# Shaping a nanobody against proteasome assembly chaperone 3

The surface this nanobody covers on proteasome assembly chaperone 3, from Auxenochlorella protothecoides, is mostly helical, with a stretch of strand to one side. Every structure and every change in binding described here comes from computation, with nothing measured.

Target sequence: MGDGPESFPVRSRSLKISIQSEPADVFVSRYTDRVLVVISQLASFGTVLSTQREQVLGRGSTFKVDTLLGDRANPMPELCARQLAQSAADAGCDLPLLICLGLRPSAATLAGMRELLDAVAQHNIW

Starting nanobody: EVQLVESGGGLVQAGGSLRLSCAASGRILRSYDMGWFRQAPGKERTFVARIRSSDGSTYYADSVKGRFTISRDNAKNTVYLQMNSLKPEDTAIYYCAAVAQYGDRLIVFYWGQGTQVTVSS

Computed backbone of the complex, before any changes:
């Protein structure tokens, strides 16, 4: 939700989606140097990740994903972050992302990630 | 909902060619790497080819390098596998897949239904 005419923030959006039959709140806010993405089913930050495009000499481009907070042993959050970055780029947004995933255990699965990614694409949150 | 539908399979003689198509639905599909896998009778499903979503780079199993070519038409949301110089060993059900790489593993998000390719001697 943006402020009135004297607001500094860039475009932001809020919406509610469903992941594995549980509601999730989605908040996206674009800043000059990055986009903040919050996807929350719980009242916690959960896993916090950053992404940015990285050109690898002789191997093309890819997205570097860093887990800033949370369990690095679970591959699903990093996989999700990479796919979110690719989805943003496909929609014309190539800014780094800062991603907060406060997901229930059922959503931190391949099935949950599919639903999350499908919903993000359908709503074109970028 | 994402759906992957393969077509173009059939019976072909050794040395022949065949082109497989994978029509994809859903807006998100361009965000995935796309790949082809195959399953020979009595064997496990194995990797054949992959095209990366971020830059279009391609990767092939050693057994098909130089003979098979994966390509992608984003406007048609379709992935192709051109198979040349076919051998009886290429006989298998071929599956289209939407995948993502994590480390040195491919994680499969969606599988297609499969299309039969039979290469006769």
């Amino acid at each position: 939700m943006g402020d009135g005419p004297e607001s500094f923030p860039v475009r932001s959006r809020s919406l509610k989606i469903s992941i594995q039959s549980e509601p999730a709140d989605v908040f996206v806010s674009r800043y000059t140097d990055r986009v903040l993405v919050v996807i929350s089913q719980l009242a916690s930050f959960g896993t916090v990740l950053s992404t940015q495009r990285e050109q690898v000499l002789g191997r093309g481009s890819t997205f570097k994903v860093d887990t800033l907070l949370g369990d690095r042993a679970n591959p699903m959050p990093e996989l999700c972050a990479r796919q979110l970055a690719q989805s943003a780029a496909d929609a014309g947004c190539d800014l780094p992302l800062l991603i907060c995933l406060g997901l229930r255990p059922s959503a931190a699965t391949l099935a949950g990630m599919r639903e999350l990614l499908d919903a993000v694409a359908q709503h074109n949150i970028w | 909902e994402v759906q992957l539908v393969e077509s173009g399979g059939g019976l072909v003689q050794a040395g022949g060619s065949l082109r497989l198509s994978c029509a994809a639905s859903g807006r998100i599909l361009r965000s995935y790497d796309m790949g082809w896998f195959r399953q020979a009778p009595g064997k496990e499903r194995t990797f054949v080819a992959r095209i990366r979503s971020s830059d279009g780079s391609t990767y092939y199993a050693d057994s098909v390098k130089g003979r098979f070519t994966i390509s992608r038409d984003n406007a048609k949301n379709t992935v192709y596998l051109q198979m040349n110089s076919l051998k009886p060993e290429d006989t298998a059900i071929y599956y289209c897949a939407a995948v993502a790489q994590y480390g040195d593993r491919l994680i499969v998000f969606y599988w297609g239904q499969g299309t039969q390719v039979t290469v006769s001697s």

Residues are numbered sequentially along each chain, without an antibody scheme. At the start, the nanobody's CDR1 meets target Q83, S87 and D90, while CDR2 hydrogen-bonds to the backbone of R59 and S61. CDR3 lies against P75, L79 and the helix running from L110 to D118. Every replacement is in the nanobody, and each mutant is built from the best design so far and compared with it.

1. For the Y110D mutant, predicted affinity declines sharply. The CDR3 tyrosine packs against target R114 and hydrogen-bonds to D118, whereas the mutant cannot be placed on the target with confidence. Aspartate might seem a good partner for arginine, but it probably sacrifices the ring's packing and brings negative charge near D118.

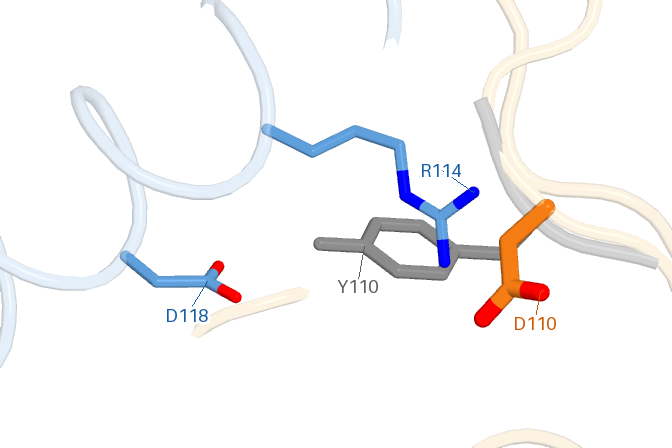
Y110D laid onto the earlier pose near target R114 and D118, with the old side chain gray, the new one orange and target residues blue. Each close-up shows one of several predicted models, with close polar atoms joined by dashes; the description keeps to bonds found in a majority of the models.

2. The Y102W mutant is predicted to bind more weakly than the best design so far. Y102, in CDR3, rests on target P75, and tryptophan yields no reliable pose. Aromatic rings often stack well on proline, but the larger double ring may not fit here.

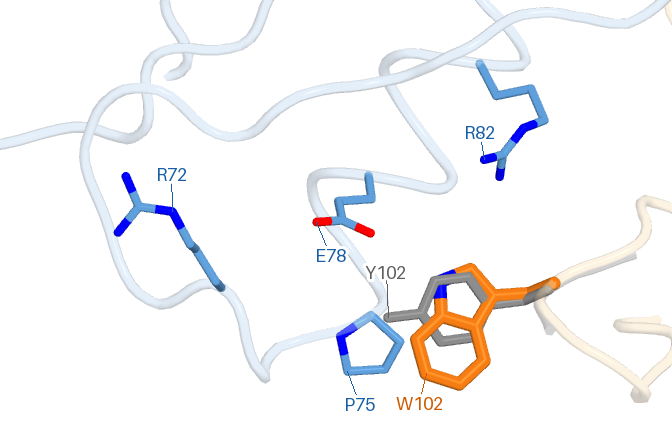
Y102W with target R72, P75, E78 and R82.

3. S53R/Y102N is expected to disfavor complex formation. In CDR2, S53 only grazes target Q86, while Y102 supplies the ring against P75. One side chain grows and gains a charge as the other shrinks. With the resulting pose uncertain, neither can be singled out.

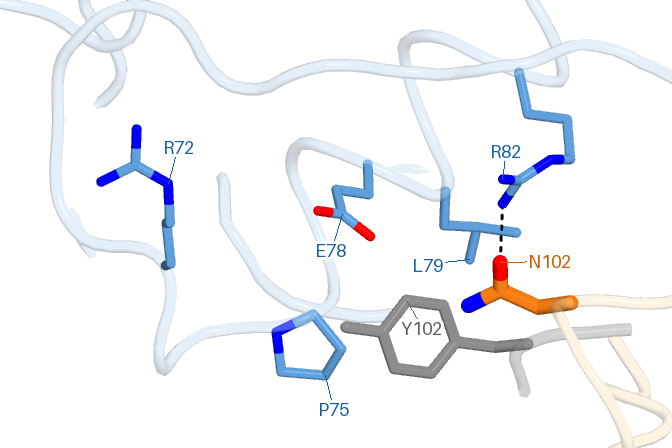
Y102N with target R72, P75, E78, L79 and R82.

4. The predicted outcome of I28L/D55L is a large loss of binding. I28, in CDR1, brushes target L117 and D118, and D55, in CDR2, hydrogen-bonds to the S61 backbone. No dependable pose emerges. Leucine's side chain cannot form that bond, which may matter, though the change at 28 could also contribute.

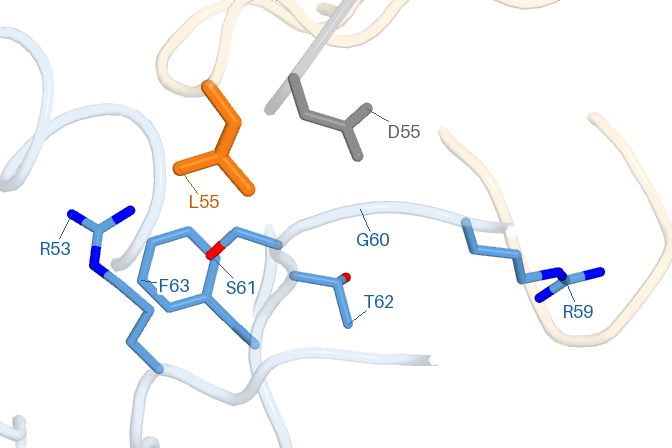
D55L with target R53 and the R59 to F63 stretch.

5. The expected consequence of S53R/Q101E is strengthened binding. Where serine hardly reached target Q86, arginine packs along it and forms a salt bridge with D90. In CDR3, E101 stays as loosely in touch with L79 and R82 as glutamine was. Elsewhere, nanobody S31 gains a hydrogen bond to D90, Y32 packs on Q83, and the S54 backbone bonds to Q86. Nanobody R30 gives up its packing and salt bridge with D90, and F109 loses its packing on L117. The long, positive arginine looks like the useful change, but it is not tested alone and also appears in mutant 3. Both replacements carry forward.

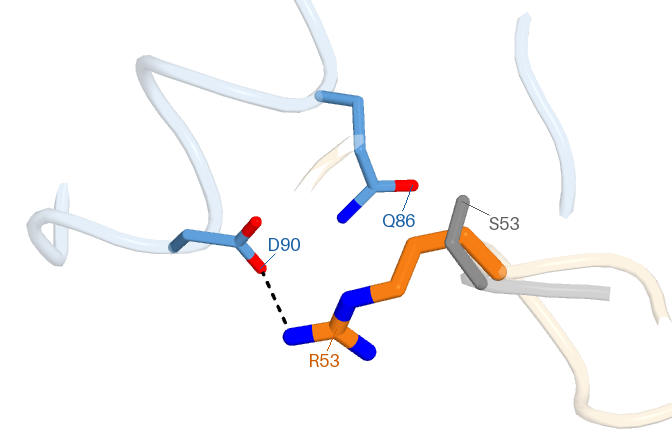
S53R with target Q86 and D90.

6. For the S31K/V108M mutant, modelled affinity falls steeply. S31, in CDR1, lies against target Q86 and S87, hydrogen-bonds to D90, and bonds through its backbone to Q83. V108, in CDR3, just skims L110. The mutant has no trustworthy pose, so it is unclear whether lysine's charge, methionine's length or both are responsible.

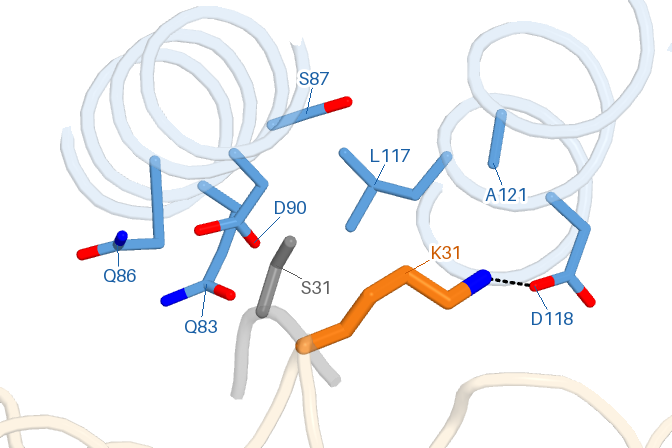
S31K with target Q83, Q86, S87, D90, L117, D118 and A121.

7. The S57Q mutant is predicted to bind more strongly than the best design so far. Serine and glutamine alike make only glancing contact with target R59 from CDR2, and nanobody R27 loses a hydrogen bond to the Q122 backbone. The contacts do not explain the gain. S57Q is kept.

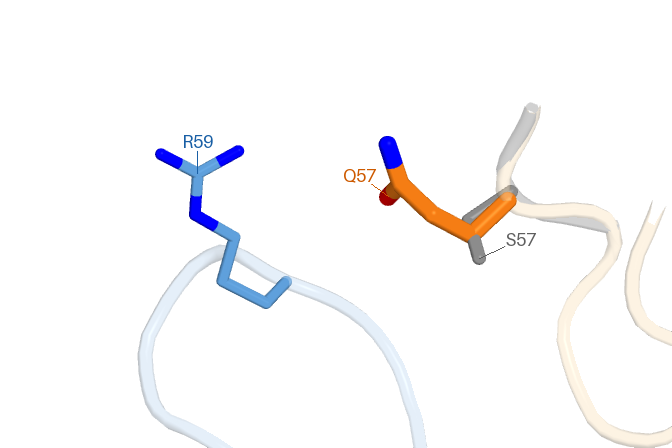
S57Q beside target R59.

8. Y32N/R53H is predicted to strongly disfavor complex formation. It removes both the CDR1 ring that packs on target Q83 and the arginine that lines Q86 and pairs with D90. The pose becomes uncertain. Asparagine offers less packing surface, and the shorter, mostly neutral histidine is a poor stand-in for a salt bridge, so either could be costly.

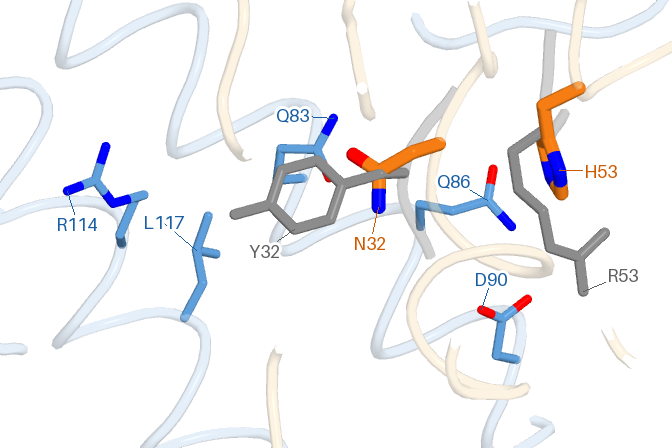
R53H and Y32N with target Q83, Q86, D90, R114 and L117.

9. The computed outcome of F109W/Y110E is a major loss of binding. F109, in CDR3, packs against target L110 and R114 and hydrogen-bonds through its backbone to R114, on which Y110 also rests. The mutant finds no convincing placement. Glutamate may share aspartate's drawbacks at 110, and tryptophan may crowd the neighboring site.

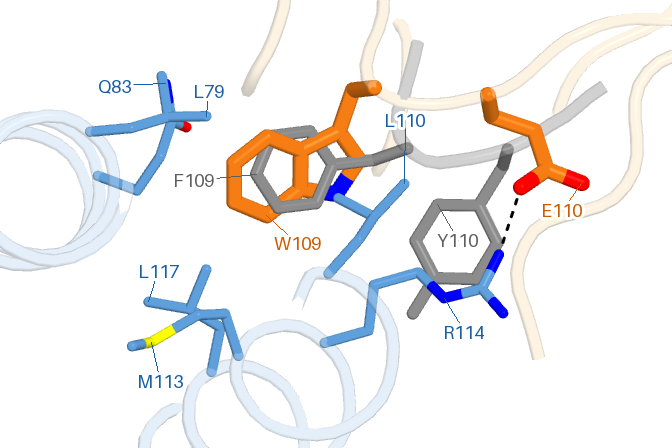
F109W and Y110E with target L79, Q83, L110, M113, R114 and L117.

10. The modelled consequence of Y32R/A100M is greatly weakened binding. Y32 leans on target Q83, and the small A100 in CDR3 sits at the fringe of L79 and Q83. There is no reliable pose to inspect, but two long side chains might compete for room around Q83.

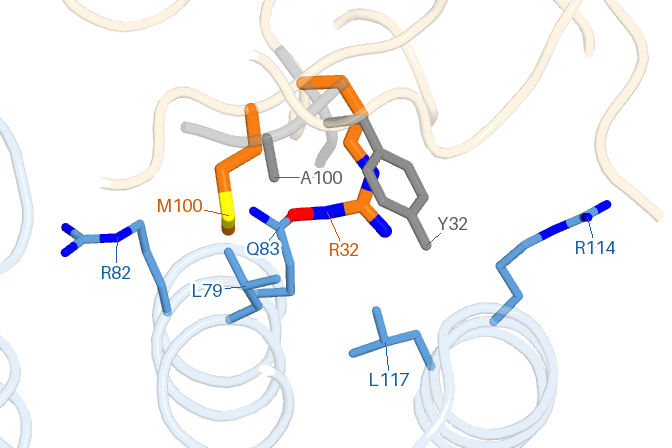
Y32R and A100M with target L79, R82, Q83, R114 and L117.

11. For the Y32R/Y110K mutant, predicted affinity drops a long way. The rings that pack on target Q83 and R114 both give way to flexible, positive side chains, and the pose is again unresolved. Lost packing and repulsion from R114 are plausible causes. Neither charge has suited position 110 in these mutants.

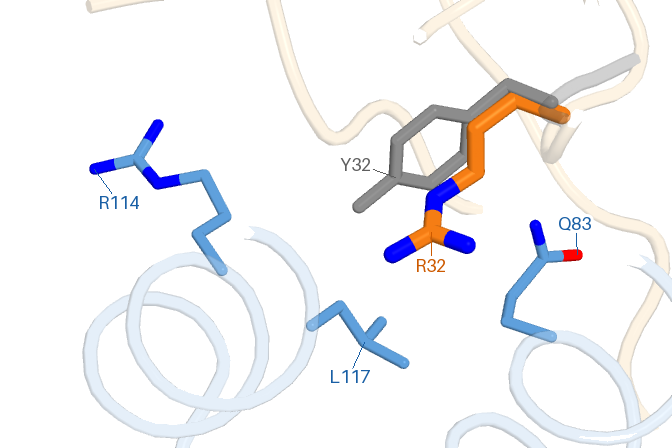
Y32R laid onto the earlier pose near target Q83, R114 and L117.

12. The Y32R/S54T mutant is expected to bind far more weakly than the best design so far. Besides removing the ring from target Q83, it adds a methyl group to S54, a CDR2 residue that hydrogen-bonds to the S61 backbone and, through its own backbone, to Q86. No clear pose results. Y32R is common to three large predicted losses, which casts suspicion on it, although it never appears alone.

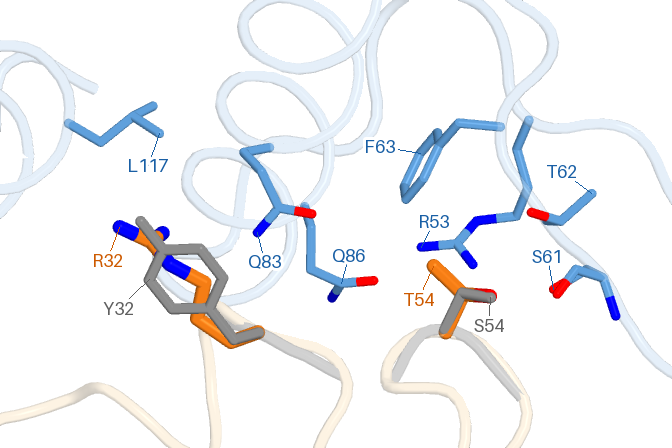
S54T and Y32R laid onto the earlier pose near target R53, S61, T62, F63, Q83 and Q86.

13. R53P/A100S is predicted to disfavor complex formation by a wide margin. Proline still packs on target Q86 but cannot keep arginine's salt bridge with D90, and nanobody S31 also loses its bond to D90. S100 packs against and hydrogen-bonds to Q83, which alanine hardly touched. Nanobody R30 gains packing on D90, and E101 pairs with target R59. These additions apparently fail to offset the lost polar contacts with D90, or perhaps the constraint proline puts on the loop.

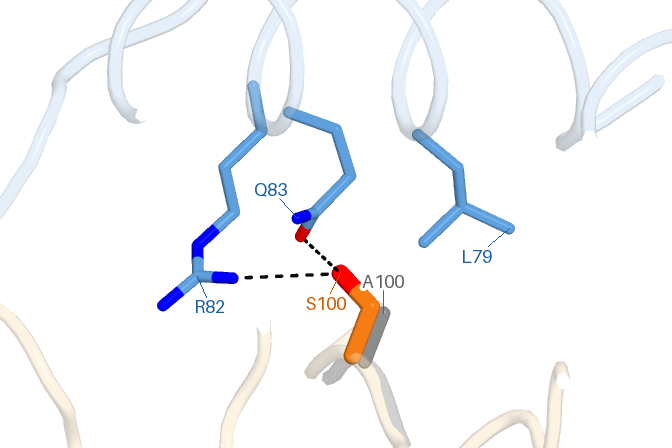
A100S with target L79, R82 and Q83.

14. The predicted outcome of D55F/Y102V is a heavy loss of binding. D55 lies against target G60 and S61 and bonds to the S61 backbone, while Y102 covers P75 and L79. The mutant's placement is unreliable. Neither new side chain can hydrogen-bond, and phenylalanine may be too bulky beside the target backbone.

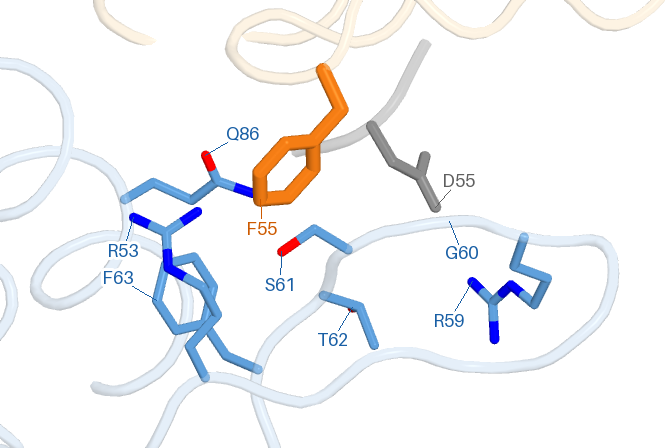
D55F with target R53, R59 to F63, and Q86.

15. The expected consequence of D55T/I107K is much weaker binding. Threonine alters the contact with target G60 and S61, and lysine replaces a CDR3 isoleucine that packs on L79. No firm pose is found. A charge against leucine is probably unfavorable, though every mutant that changes D55 has also fared badly.

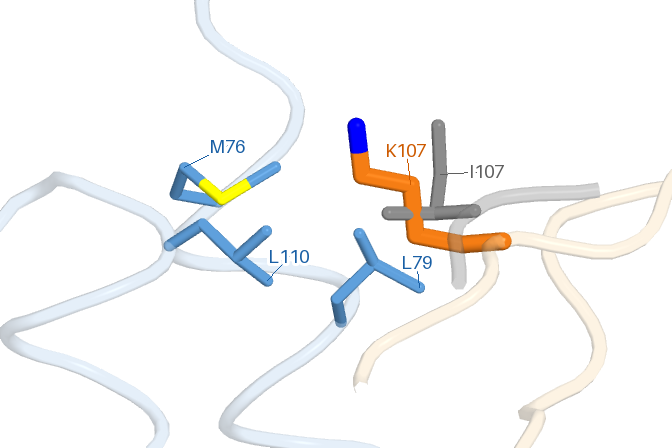
I107K with target M76, L79 and L110.

16. For the S31I/Y102N mutant, predicted affinity improves. The pose shifts, and position 31 trades serine's contacts with target Q83, Q86, S87 and D90 for packing on L117 and A121, a hydrophobic patch suited to isoleucine. Nanobody I28 relinquishes its packing on L117, D118 and A121. N102 retains contact with L79 and hydrogen-bonds to the P75 backbone, in place of tyrosine's packing on that proline. Nanobody R27 gains a salt bridge with D118 and packs on Q122, while R30 bonds to the A121 backbone. Since Y102N also features in mutant 3, its value may depend on the surrounding residues and pose. Both replacements are kept.

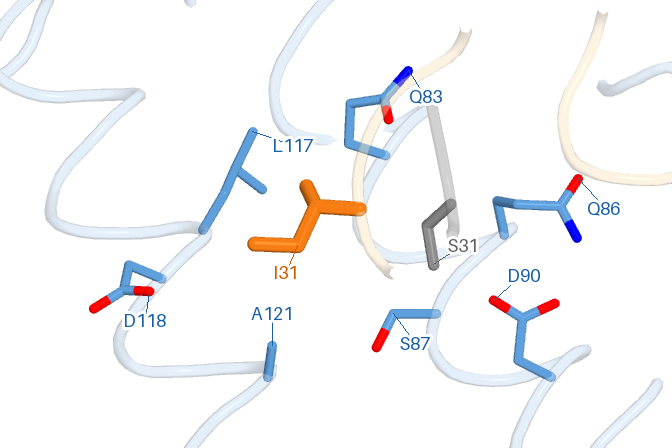
S31I with target Q83, Q86, S87, D90, L117, D118 and A121.

The best design overall carries S31I/S53R/S57Q/Q101E/Y102N. It is predicted to bind far better than the starting nanobody, with a confidently modelled interface.

Final nanobody: EVQLVESGGGLVQAGGSLRLSCAASGRILRIYDMGWFRQAPGKERTFVARIRRSDGQTYYADSVKGRFTISRDNAKNTVYLQMNSLKPEDTAIYYCAAVAENGDRLIVFYWGQGTQVTVSS

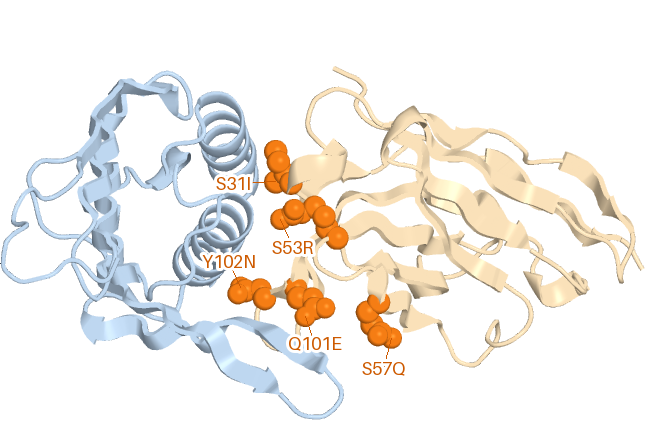
The final complex, with the target pale blue, the nanobody pale orange and side chains that differ from the start as orange spheres.

The predictions favor hydrophobic side chains at the center of this surface. Nanobody F109 packs on target L79, L110, M113 and L117, with I107 on L79 and I31 on L117 and A121. The aromatic Y110 covers R114.

Around these, the predictions favor complementary charges: nanobody R53 with target D90, R27 with D118, and E101 with R59. Hydrogen bonds complete the interface, from nanobody R30, R52 and N102 to the target backbone at A121, R59 and P75, and from the backbones of nanobody G103 and F109 to target R59 and R114. Glutamine at 57 is also favored, for no evident reason.

The clearest things to avoid in the nanobody are aspartate at 110 and tryptophan at 102, each tested alone. Paired replacements also argue, less directly, against other charges at 110, lysine at 31 or 107, and giving up Y32, R53 or D55.